The surface that this nanobody covers on a bacterial ferredoxin, a small iron-sulfur protein that carries electrons, is part helix and part loop. Greasy side chains lie there among polar and acidic ones, so a binder has both oily contacts and hydrogen bonds to make. Everything said here about structure or binding is computed, and nothing has been measured.

Target sequence: MRLTVNLRTCLRSGQCTYMHPRLFREGEDGFPVVLVEHPEGELLQEAQEAAELCPSSSIQLLEENAAG

Starting binder sequence: QVQLQESGGGLVQAGESLRLSCAASGGTSSIVLMGWFRQAPGKEREFVASIVVKYGFPYAMDFVKGRFTISRDNSKNTLYLQMNSLKPEDTAVYYCAAKLRGRYYLPGYGNYYWGQGTQVTVSS

Folding the sequences together gives this model.
Amino acid sequence: MRLTVNLRTCLRSGQCTYMHPRLFREGEDGFPVVLVEHPEGELLQEAQEAAELCPSSSIQLLEENAAG
Amino acid sequence: QVQLQESGGGLVQAGESLRLSCAASGGTSSIVLMGWFRQAPGKEREFVASIVVKYGFPYAMDFVKGRFTISRDNSKNTLYLQMNSLKPEDTAVYYCAAKLRGRYYLPGYGNYYWGQGTQVTVSS
Repeated sequence: MRLTVNLRTCLRSGQCTYMHPRLFREGEDGFPVVLVEHPEGELLQEAQEAAELCPSSSIQLLEENAAG
Repeated sequence: QVQLQESGGGLVQAGESLRLSCAASGGTSSIVLMGWFRQAPGKEREFVASIVVKYGFPYAMDFVKGRFTISRDNSKNTLYLQMNSLKPEDTAVYYCAAKLRGRYYLPGYGNYYWGQGTQVTVSS
């Protein structure tokens, strides 16, 4: 899983950086910066929650192609 | 199956206050985020404020910051929007909205369930 933020739709609410400081920090102009691009275990569950809670759906978890 | 019913809208003068309510029913244990949106005539629906159900974390857009306060009564599954210092530009239909657990695949605001809306009119 790859954790990303769509900066074009992000509301710059600060919600993800406040609630999920292990995954995001506040960057320039109030946009979040992803700290853990490939979350696993407990961090993956937290990233799924961050995506669910984002008001504009700007936080996304993208499935990576599995080594097949 | 989640149903949202807004109330509390009306006609007020600039500078006055209103409190909007939204009663949630059906499948409410799955609600993870609730919010308020508004739509003025000829404009797109815009996000106003949200609150994270589990943690009570509120957020409001800058254009209403300091004037509107979002809150929720967990025991009654009721969302509130306290609107103070109302301006004519706040005139709109206000919609209660909710996001459910596991629903994050759609872009933008497509993951929300919507209420019917309540009219707020602020005259100068």

Each chain is numbered sequentially from its first residue shown. On the target, the helices contribute Gln15, Tyr18, Met19, Gln48, Ala51, Glu52 and Leu53, and the loops contribute Leu11 to Gly14 and Cys54 to Ser57. In the starting binder, Val32 (CDR1) and Val52 (CDR2) lie against target Leu53, while Phe57 (CDR2) covers Gln15 and Tyr18. CDR3 spans the stretch from Ala51 to Ser57, largely through hydrogen bonds. The starting design is the first incumbent.

## Trial 1: Y109G

The edit removes a whole aromatic side chain from CDR3. In the incumbent, binder Tyr109 rests on target Ser56.

The variant is expected to bind about as well as the incumbent, which stays. Gly109 only grazes Ser56, and the hydrogen bonds from binder Gly108 and Asn111 to target Ser57 disappear as well. These losses would suggest a weaker binder, so the contacts don't explain the level result.

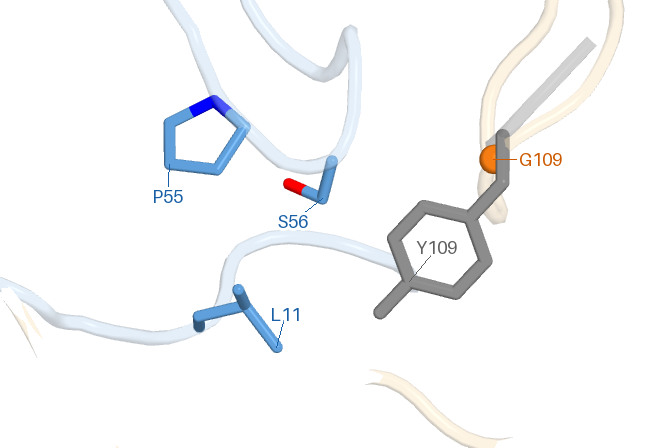
Close-up of Y109G, with the old side chain in gray, the new one in orange and target residues Leu11, Pro55 and Ser56 in blue. Only one of the repeated predictions is pictured each time, with dashes for its possible hydrogen bonds; a bond that most other predictions lack is treated as absent in the text.

## Trial 2: R101N

Binder Arg101, in CDR3, sits near target Glu52 without a firm contact. The edit gives it a shorter, uncharged side chain.

In silico, the variant and the incumbent come out level, and the incumbent is kept. Asn101 now makes a hydrogen bond to Glu52. Perhaps that gain is offset by the loss of a positive charge beside an acidic residue.

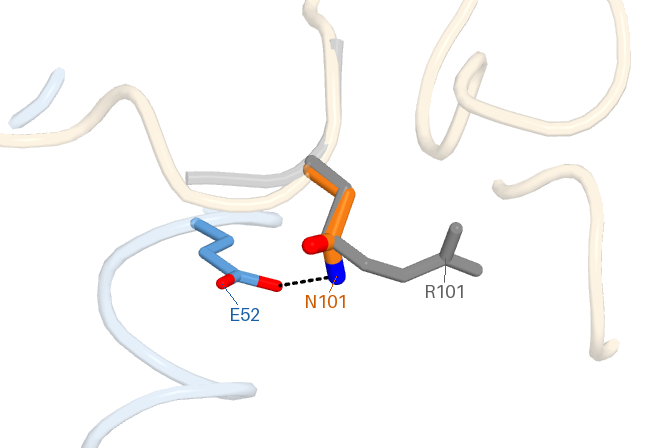
Close-up of R101N beside target residue Glu52.

## Trial 3: L33V and Y55A

Two edits arrive together. Binder Leu33, in CDR1, packs against target Pro55 and becomes the slightly smaller valine. Binder Tyr55, in CDR2, covers target Met19 and Glu49 and hydrogen-bonds to Glu49. It is cut back to alanine.

The pair outperforms the incumbent in silico, and both edits are carried forward. Val33 now packs on Leu53 instead of Pro55, while Ala55 has only a slight contact with Met19. Smaller side chains may let the two surfaces sit closer, but the trial can't say which edit matters.

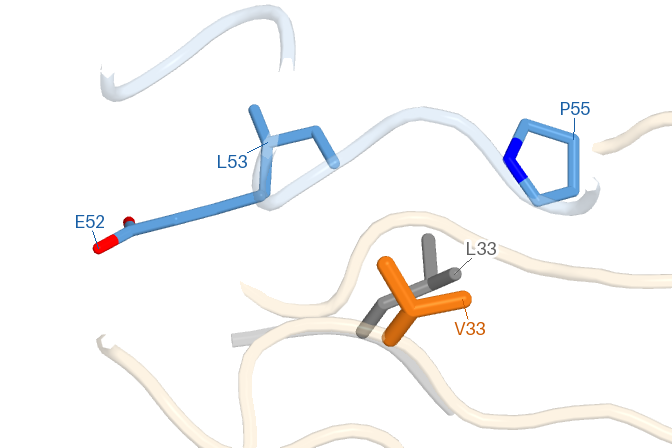
Close-up of L33V with target residues Glu52, Leu53 and Pro55.

## Trial 4: V52L and G102L

Binder Val52, in CDR2, touches target Gln15, Met19 and Leu53, and V52L lengthens this greasy side chain. In CDR3, binder Gly102 makes a backbone hydrogen bond to target Glu52, and G102L gives it a bulky aliphatic side chain.

Together the edits are expected to enhance affinity, and the new incumbent carries both. Leu52 keeps all three of its predecessor's contacts, whereas Leu102 loses the hydrogen bond and hardly meets Glu52. Around them, binder Arg101 now packs on Glu52, and Tyr105 replaces Tyr104 against Ala51. Asn111 loses its hydrogen bond to Ser57. A larger greasy side chain at 52 suits its oily neighbors Met19 and Leu53, though the gain belongs to the pair.

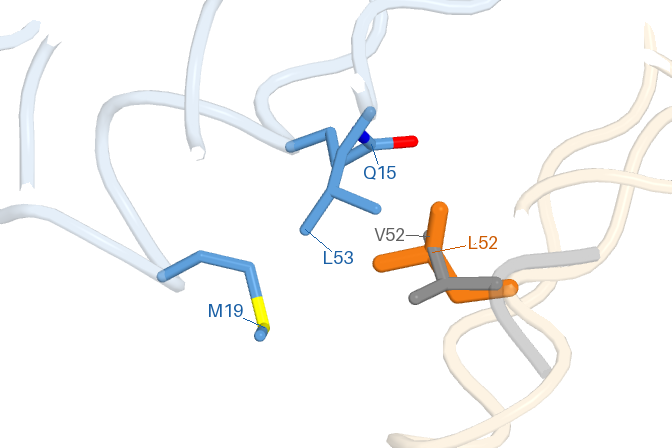
Close-up of V52L with target residues Gln15, Met19 and Leu53.

## Trial 5: A55V and R101H

A55V adds a little bulk in CDR2, where binder Ala55 packs on target Met19. R101H acts in CDR3, where binder Arg101 now packs on target Glu52 and forms a salt bridge with it.

This combination underperforms the incumbent in silico and is dropped. Val55 makes less of Met19 than alanine did. His101 still packs on Glu52 and hydrogen-bonds to it, but the salt bridge is gone. Histidine is usually only partly charged, so a weaker attraction to Glu52 may contribute; the two edits remain unseparated.

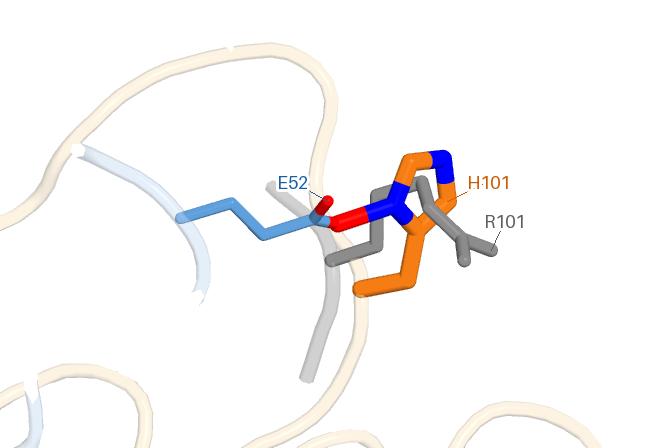
Close-up of R101H with target residue Glu52.

## Trial 6: K99V

Binder Lys99, in CDR3, uses its side chain to hydrogen-bond to the backbone of target Glu52 and Cys54, and also bonds to Ser57. The edit puts a short, greasy side chain in its place.

It is expected to hurt affinity badly, and the incumbent stands. The model can't place Val99 with confidence. Valine's side chain can't form hydrogen bonds, which probably leaves those polar partners unsatisfied.

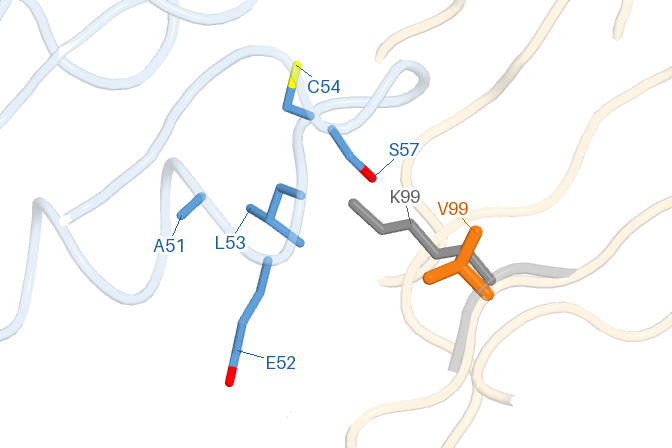
Close-up of K99V, with the variant laid onto the earlier design's pose, and target residues Ala51, Glu52, Leu53, Cys54 and Ser57.

## Trial 7: F57D

Binder Phe57, in CDR2, lays its ring on target Gln15 and Tyr18. The edit swaps that ring for a small, negatively charged side chain.

A large loss of affinity is predicted, so the edit isn't kept. Asp57 leaves Gln15 and Tyr18 and makes only slight contact with Met19. Binder Val32 also loses Leu53, Ala55 loses Met19, and Gly108 loses its backbone hydrogen bond to Ser57, while Tyr105 gains a contact with Glu52. A small charged group is probably a poor stand-in for an aromatic ring against Tyr18.

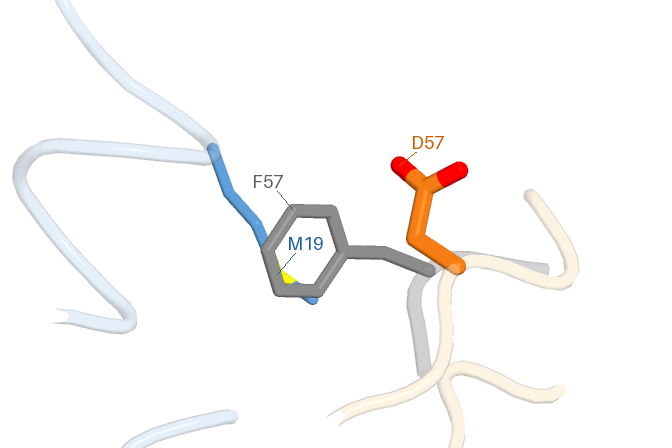
Close-up of F57D, with the old binder laid onto the new pose, and target residue Met19.

## Trial 8: Y59F

Binder Tyr59, in CDR2, hydrogen-bonds through its side chain to the backbone of target Leu11 and packs on Ser13. The edit removes only the hydroxyl group and keeps the ring.

The variant outperforms the incumbent in silico and takes its place, so Phe59 is carried forward. The hydrogen bond is lost, but the ring now packs on Leu11 as well as Ser13. A purely greasy ring may suit the leucine better than one carrying a polar group.

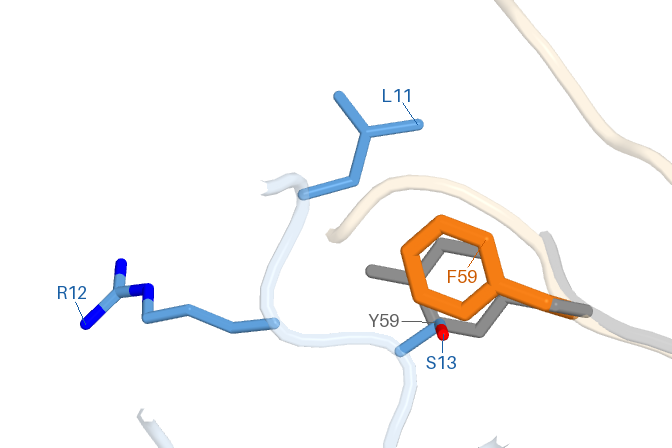
Close-up of Y59F with target residues Leu11, Arg12 and Ser13.

## Trial 9: V32T and L52R

Both edits bring polarity to a greasy area. Binder Val32, in CDR1, packs on target Glu52 and Leu53, and V32T makes it threonine. Binder Leu52, in CDR2, packs on Gln15, Met19 and Leu53, and L52R makes it a long, positively charged arginine.

The pair is expected to reduce affinity sharply, and neither edit is kept. The binder shifts on the target. Arg52 forms a salt bridge with Glu49 and still packs on Leu53, but it gives up Gln15 and Met19. Thr32 keeps Glu52 and loses Leu53. Phe57 moves from Gln15 and Tyr18 to Met19, Ala55 loses Met19, and Phe59 and Pro107 pick up Gln15 and Asn6. The new salt bridge apparently doesn't repay the lost greasy packing, though the edits can't be judged separately.

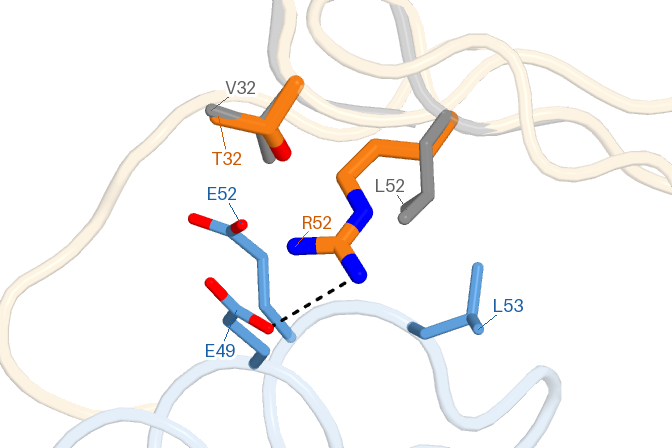
Close-up of L52R and V32T, with the old binder laid onto the new pose, and target residues Glu49, Glu52 and Leu53.

## Trial 10: Y105S

Binder Tyr105, in CDR3, packs on target Ala51 and Glu52, and its side chain hydrogen-bonds to the backbone of Gln48. The edit leaves a small polar side chain there.

No real change in affinity is predicted, and the incumbent remains. Ser105 loses all of these contacts and merely brushes Ser57. Binder Lys99 gains a hydrogen bond to the backbone of Ala51, which may make up part of the loss.

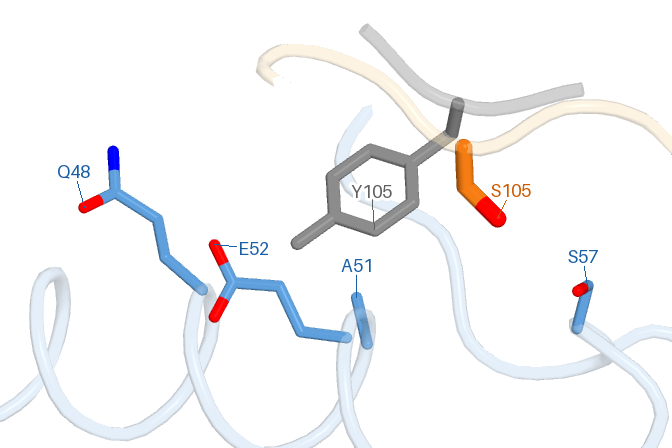
Close-up of Y105S with target residues Gln48, Ala51, Glu52 and Ser57.

## Trial 11: F57W and Y109N

F57W enlarges the CDR2 ring that packs on target Gly14, Gln15 and Tyr18. Y109N replaces the CDR3 tyrosine on Ser56 with a smaller polar residue.

The double variant is expected to bind less well than the incumbent and is set aside. Trp57 keeps all three contacts, but Asn109 finds no lasting one. Elsewhere, Val32 loses Leu53, Ala55 loses Met19 and Gly108 loses its backbone hydrogen bond to Ser57. Lys99 gains one to the backbone of Ala51, and Pro107 reaches Asn6 and Gln60. The larger tryptophan may crowd its surroundings, but the drop can't be assigned to either edit.

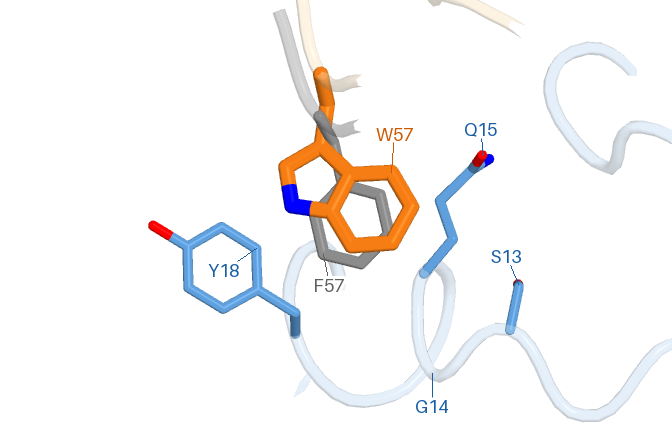
Close-up of F57W with target residues Ser13, Gly14, Gln15 and Tyr18.

## Trial 12: F57M and Y109G

Here the ring of binder Phe57, on target Gly14, Gln15 and Tyr18, becomes a flexible, greasy methionine. Binder Tyr109, on Ser56, again becomes glycine.

In silico, the pair falls far short of the incumbent, which is retained. Met57 keeps Gln15 and Tyr18, adds Met19 and loses Gly14. Gly109 has only faint contacts with Ala51, Glu52 and Ile59. Arg101 loses its salt bridge with Glu52, and Tyr105 leaves Ala51 for Met1. Leu102 gains a backbone hydrogen bond to Glu52, and Pro107 reaches Leu62. Y109G alone was neutral in the starting design, so losing the aromatic ring at 57 is a plausible cause, but not an isolated one.

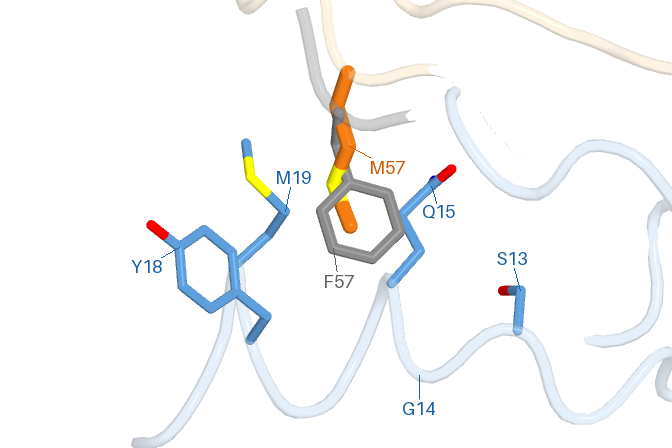
Close-up of F57M with target residues Ser13, Gly14, Gln15, Tyr18 and Met19.

## Trial 13: F59Q and Y105I

F59Q turns the CDR2 ring on target Leu11 and Ser13 into a polar chain. Y105I replaces the CDR3 tyrosine that packs on Ala51 and Glu52 and hydrogen-bonds to the backbone of Gln48.

Affinity is expected to fall a long way, and both edits are discarded. Gln59 hydrogen-bonds to Ser13 and Gln15 but no longer packs on Leu11. Ile105 keeps Ala51 and Glu52 without the hydrogen bond. Ser50 gains packing on Pro55, and Leu106 a backbone hydrogen bond to Ser57. Because Y105S alone made no difference, suspicion falls on the polar side chain beside Leu11, without proof.

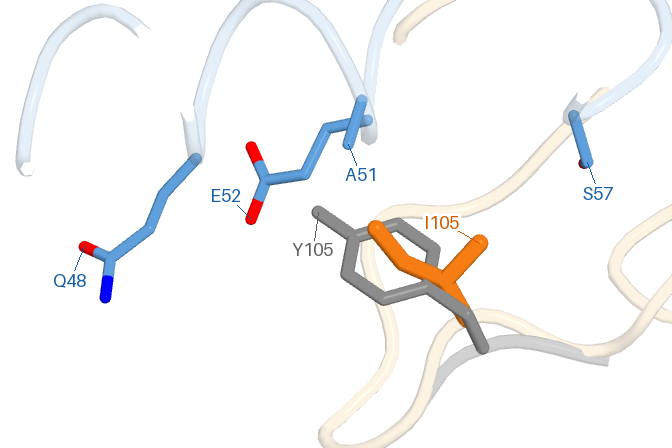
Close-up of Y105I with target residues Gln48, Ala51, Glu52 and Ser57.

## Trial 14: R101V and Y112V

Two CDR3 residues become valine. Binder Arg101 packs on target Glu52 and forms a salt bridge with it. Binder Tyr112 packs on Pro55, and its side chain hydrogen-bonds to that residue's backbone.

The double edit is predicted to weaken binding severely, and the incumbent holds. Neither valine is placed with confidence. Valine offers no charge for Glu52 and no ring or hydrogen bond for Pro55, which fits the result, but the two losses can't be weighed separately.

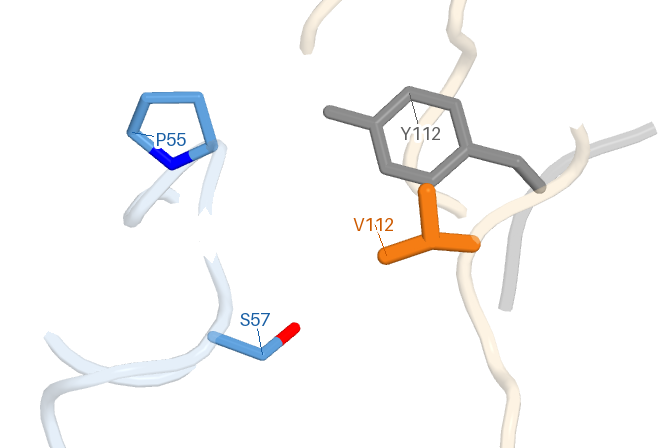
Close-up of Y112V with target residues Pro55 and Ser57.

## Trial 15: K99E

The edit reverses the charge at binder Lys99, whose side chain hydrogen-bonds to the backbone of target Glu52 and Cys54 and to Ser57.

The variant does far worse than the incumbent in silico and is rejected. Glu99 has no reliable position in the model. A negative side chain this close to Glu52 is likely to be repelled.

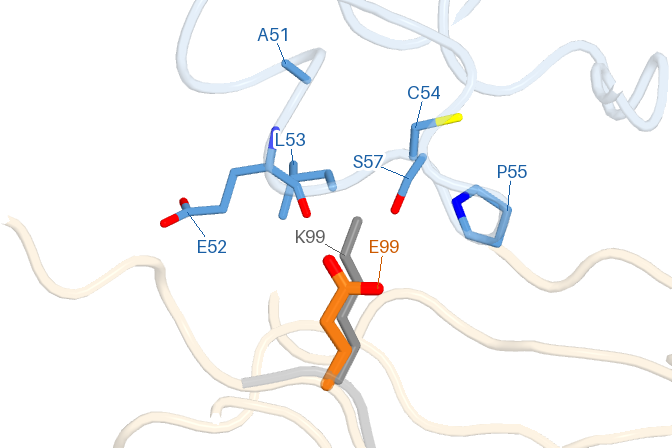
Close-up of K99E, with the variant laid onto the earlier design's pose, and target residues Ala51, Glu52, Leu53, Cys54, Pro55 and Ser57.

## Trial 16: Y109R

Binder Tyr109 still packs on target Ser56. The edit exchanges its ring for a long, positively charged chain.

This is expected to hurt affinity, and the incumbent is unchanged. Arg109 settles on no target residue. Gly108 loses its backbone hydrogen bond to Ser57, while Leu102 gains one to Glu52. A charged chain without a partner may be a poorer fit here than the tyrosine.

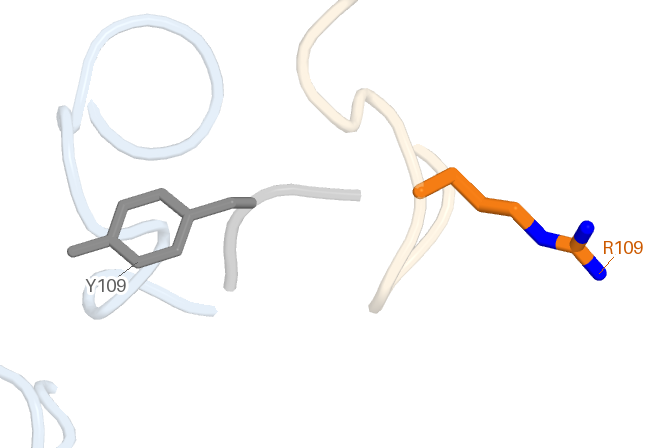
Close-up of Y109R, with the old binder laid onto the new pose and no target residue close enough to be drawn.

## Trial 17: F59Y and K99R

F59Y restores the hydroxyl on the CDR2 ring that packs on target Leu11 and Ser13. K99R keeps the positive charge in CDR3 but changes the shape of the side chain that hydrogen-bonds to the backbone of Glu52 and Cys54 and to Ser57.

The combination is expected to reduce affinity greatly, so both edits are left out. Yet Tyr59 keeps its packing and regains a hydrogen bond to the backbone of Leu11, and Arg99 keeps every hydrogen bond and adds one to the backbone of Ala51. Leu106 and Tyr109 also gain contacts, with Ser57 and Pro55, and only Tyr105's packing on Ala51 is lost. The contacts don't explain so large a drop.

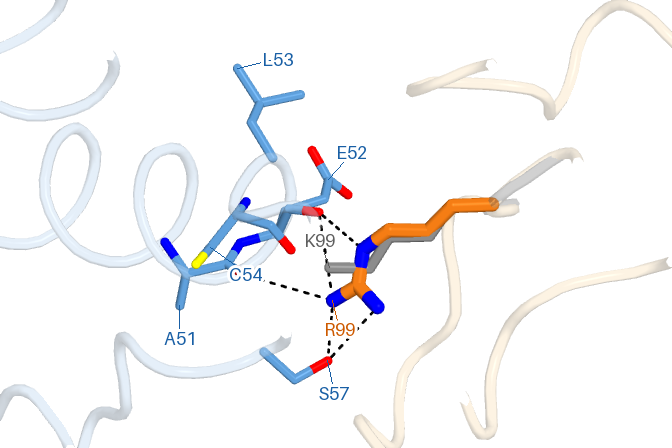
Close-up of K99R with target residues Ala51, Glu52, Leu53, Cys54 and Ser57.

## Trial 18: F59P and Y109F

F59P replaces the CDR2 ring on target Leu11 and Ser13 with a compact, rigid residue. Y109F removes the hydroxyl from the CDR3 tyrosine on Ser56.

The pair underperforms the incumbent by a wide margin in silico and isn't adopted. The binder shifts. Pro59 holds no steady contact, although Phe109 now packs on Leu11, Pro55 and Ser56. Phe57 trades Gln15 for Met19, Met61 loses Leu11, and Gly108 swaps its bond to Ser57 for a backbone one with Ser56. Losing the ring at 59 may outweigh the gains at 109, but the trial doesn't separate them.

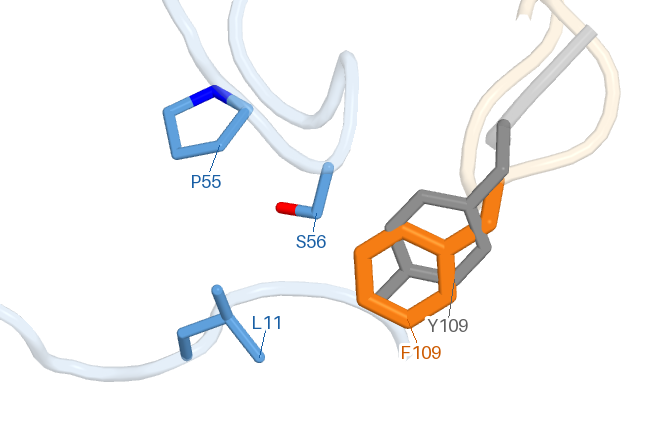
Close-up of Y109F with target residues Leu11, Pro55 and Ser56.

## The best design

The best design overall is the incumbent set in Trial 8. It carries L33V, V52L, Y55A, Y59F and G102L, and its predicted affinity is far better than that of the starting design.

Final binder sequence: QVQLQESGGGLVQAGESLRLSCAASGGTSSIVVMGWFRQAPGKEREFVASILVKAGFPFAMDFVKGRFTISRDNSKNTLYLQMNSLKPEDTAVYYCAAKLRLRYYLPGYGNYYWGQGTQVTVSS

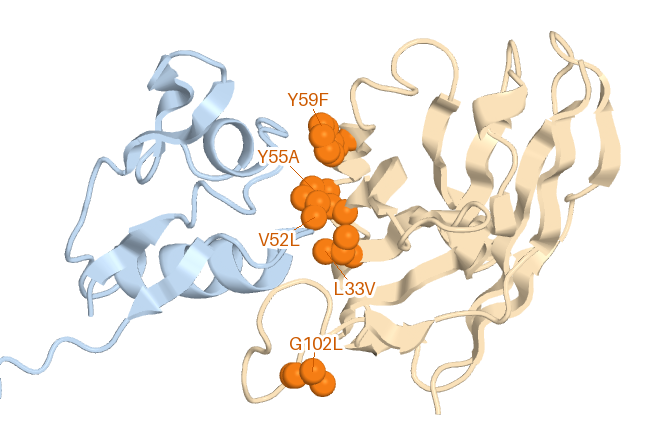
The whole final complex, with the target in pale blue, the binder in pale orange and the side chains that differ from the start shown as orange spheres.

## What this target wants from a binder

The predictions favor a greasy CDR2 face and a polar, positively charged start to CDR3. At 59, phenylalanine against target Leu11 and Ser13 has the clearest support, since Y59F helps on its own. Glutamine and proline there appear only in losing pairs. At 57, an aromatic ring should cover Gln15 and Tyr18. Aspartate alone is very costly, while tryptophan and methionine lose only alongside edits at 109. At 52, leucine suits Met19 and Leu53, though its gain is shared with G102L, and arginine fails alongside V32T. Small residues at 33 and 55 are favored as a pair.

In CDR3, lysine at 99 is the firmest requirement: valine and glutamate each fail badly alone, and arginine fails in a pair. Arginine at 101 suits Glu52, but the evidence is weaker, because asparagine was neutral in the starting design and the later losses came in pairs. Tyrosine at 112 is worth keeping on similarly shared evidence. Position 105 tolerates serine. Position 109 tolerated glycine in the starting design, but arginine hurts there.

The main things to avoid are a negative charge at 57 or 99 and, with less certainty, polar replacements at 52 and 59. There, a new salt bridge or hydrogen bond did not make up for lost greasy packing.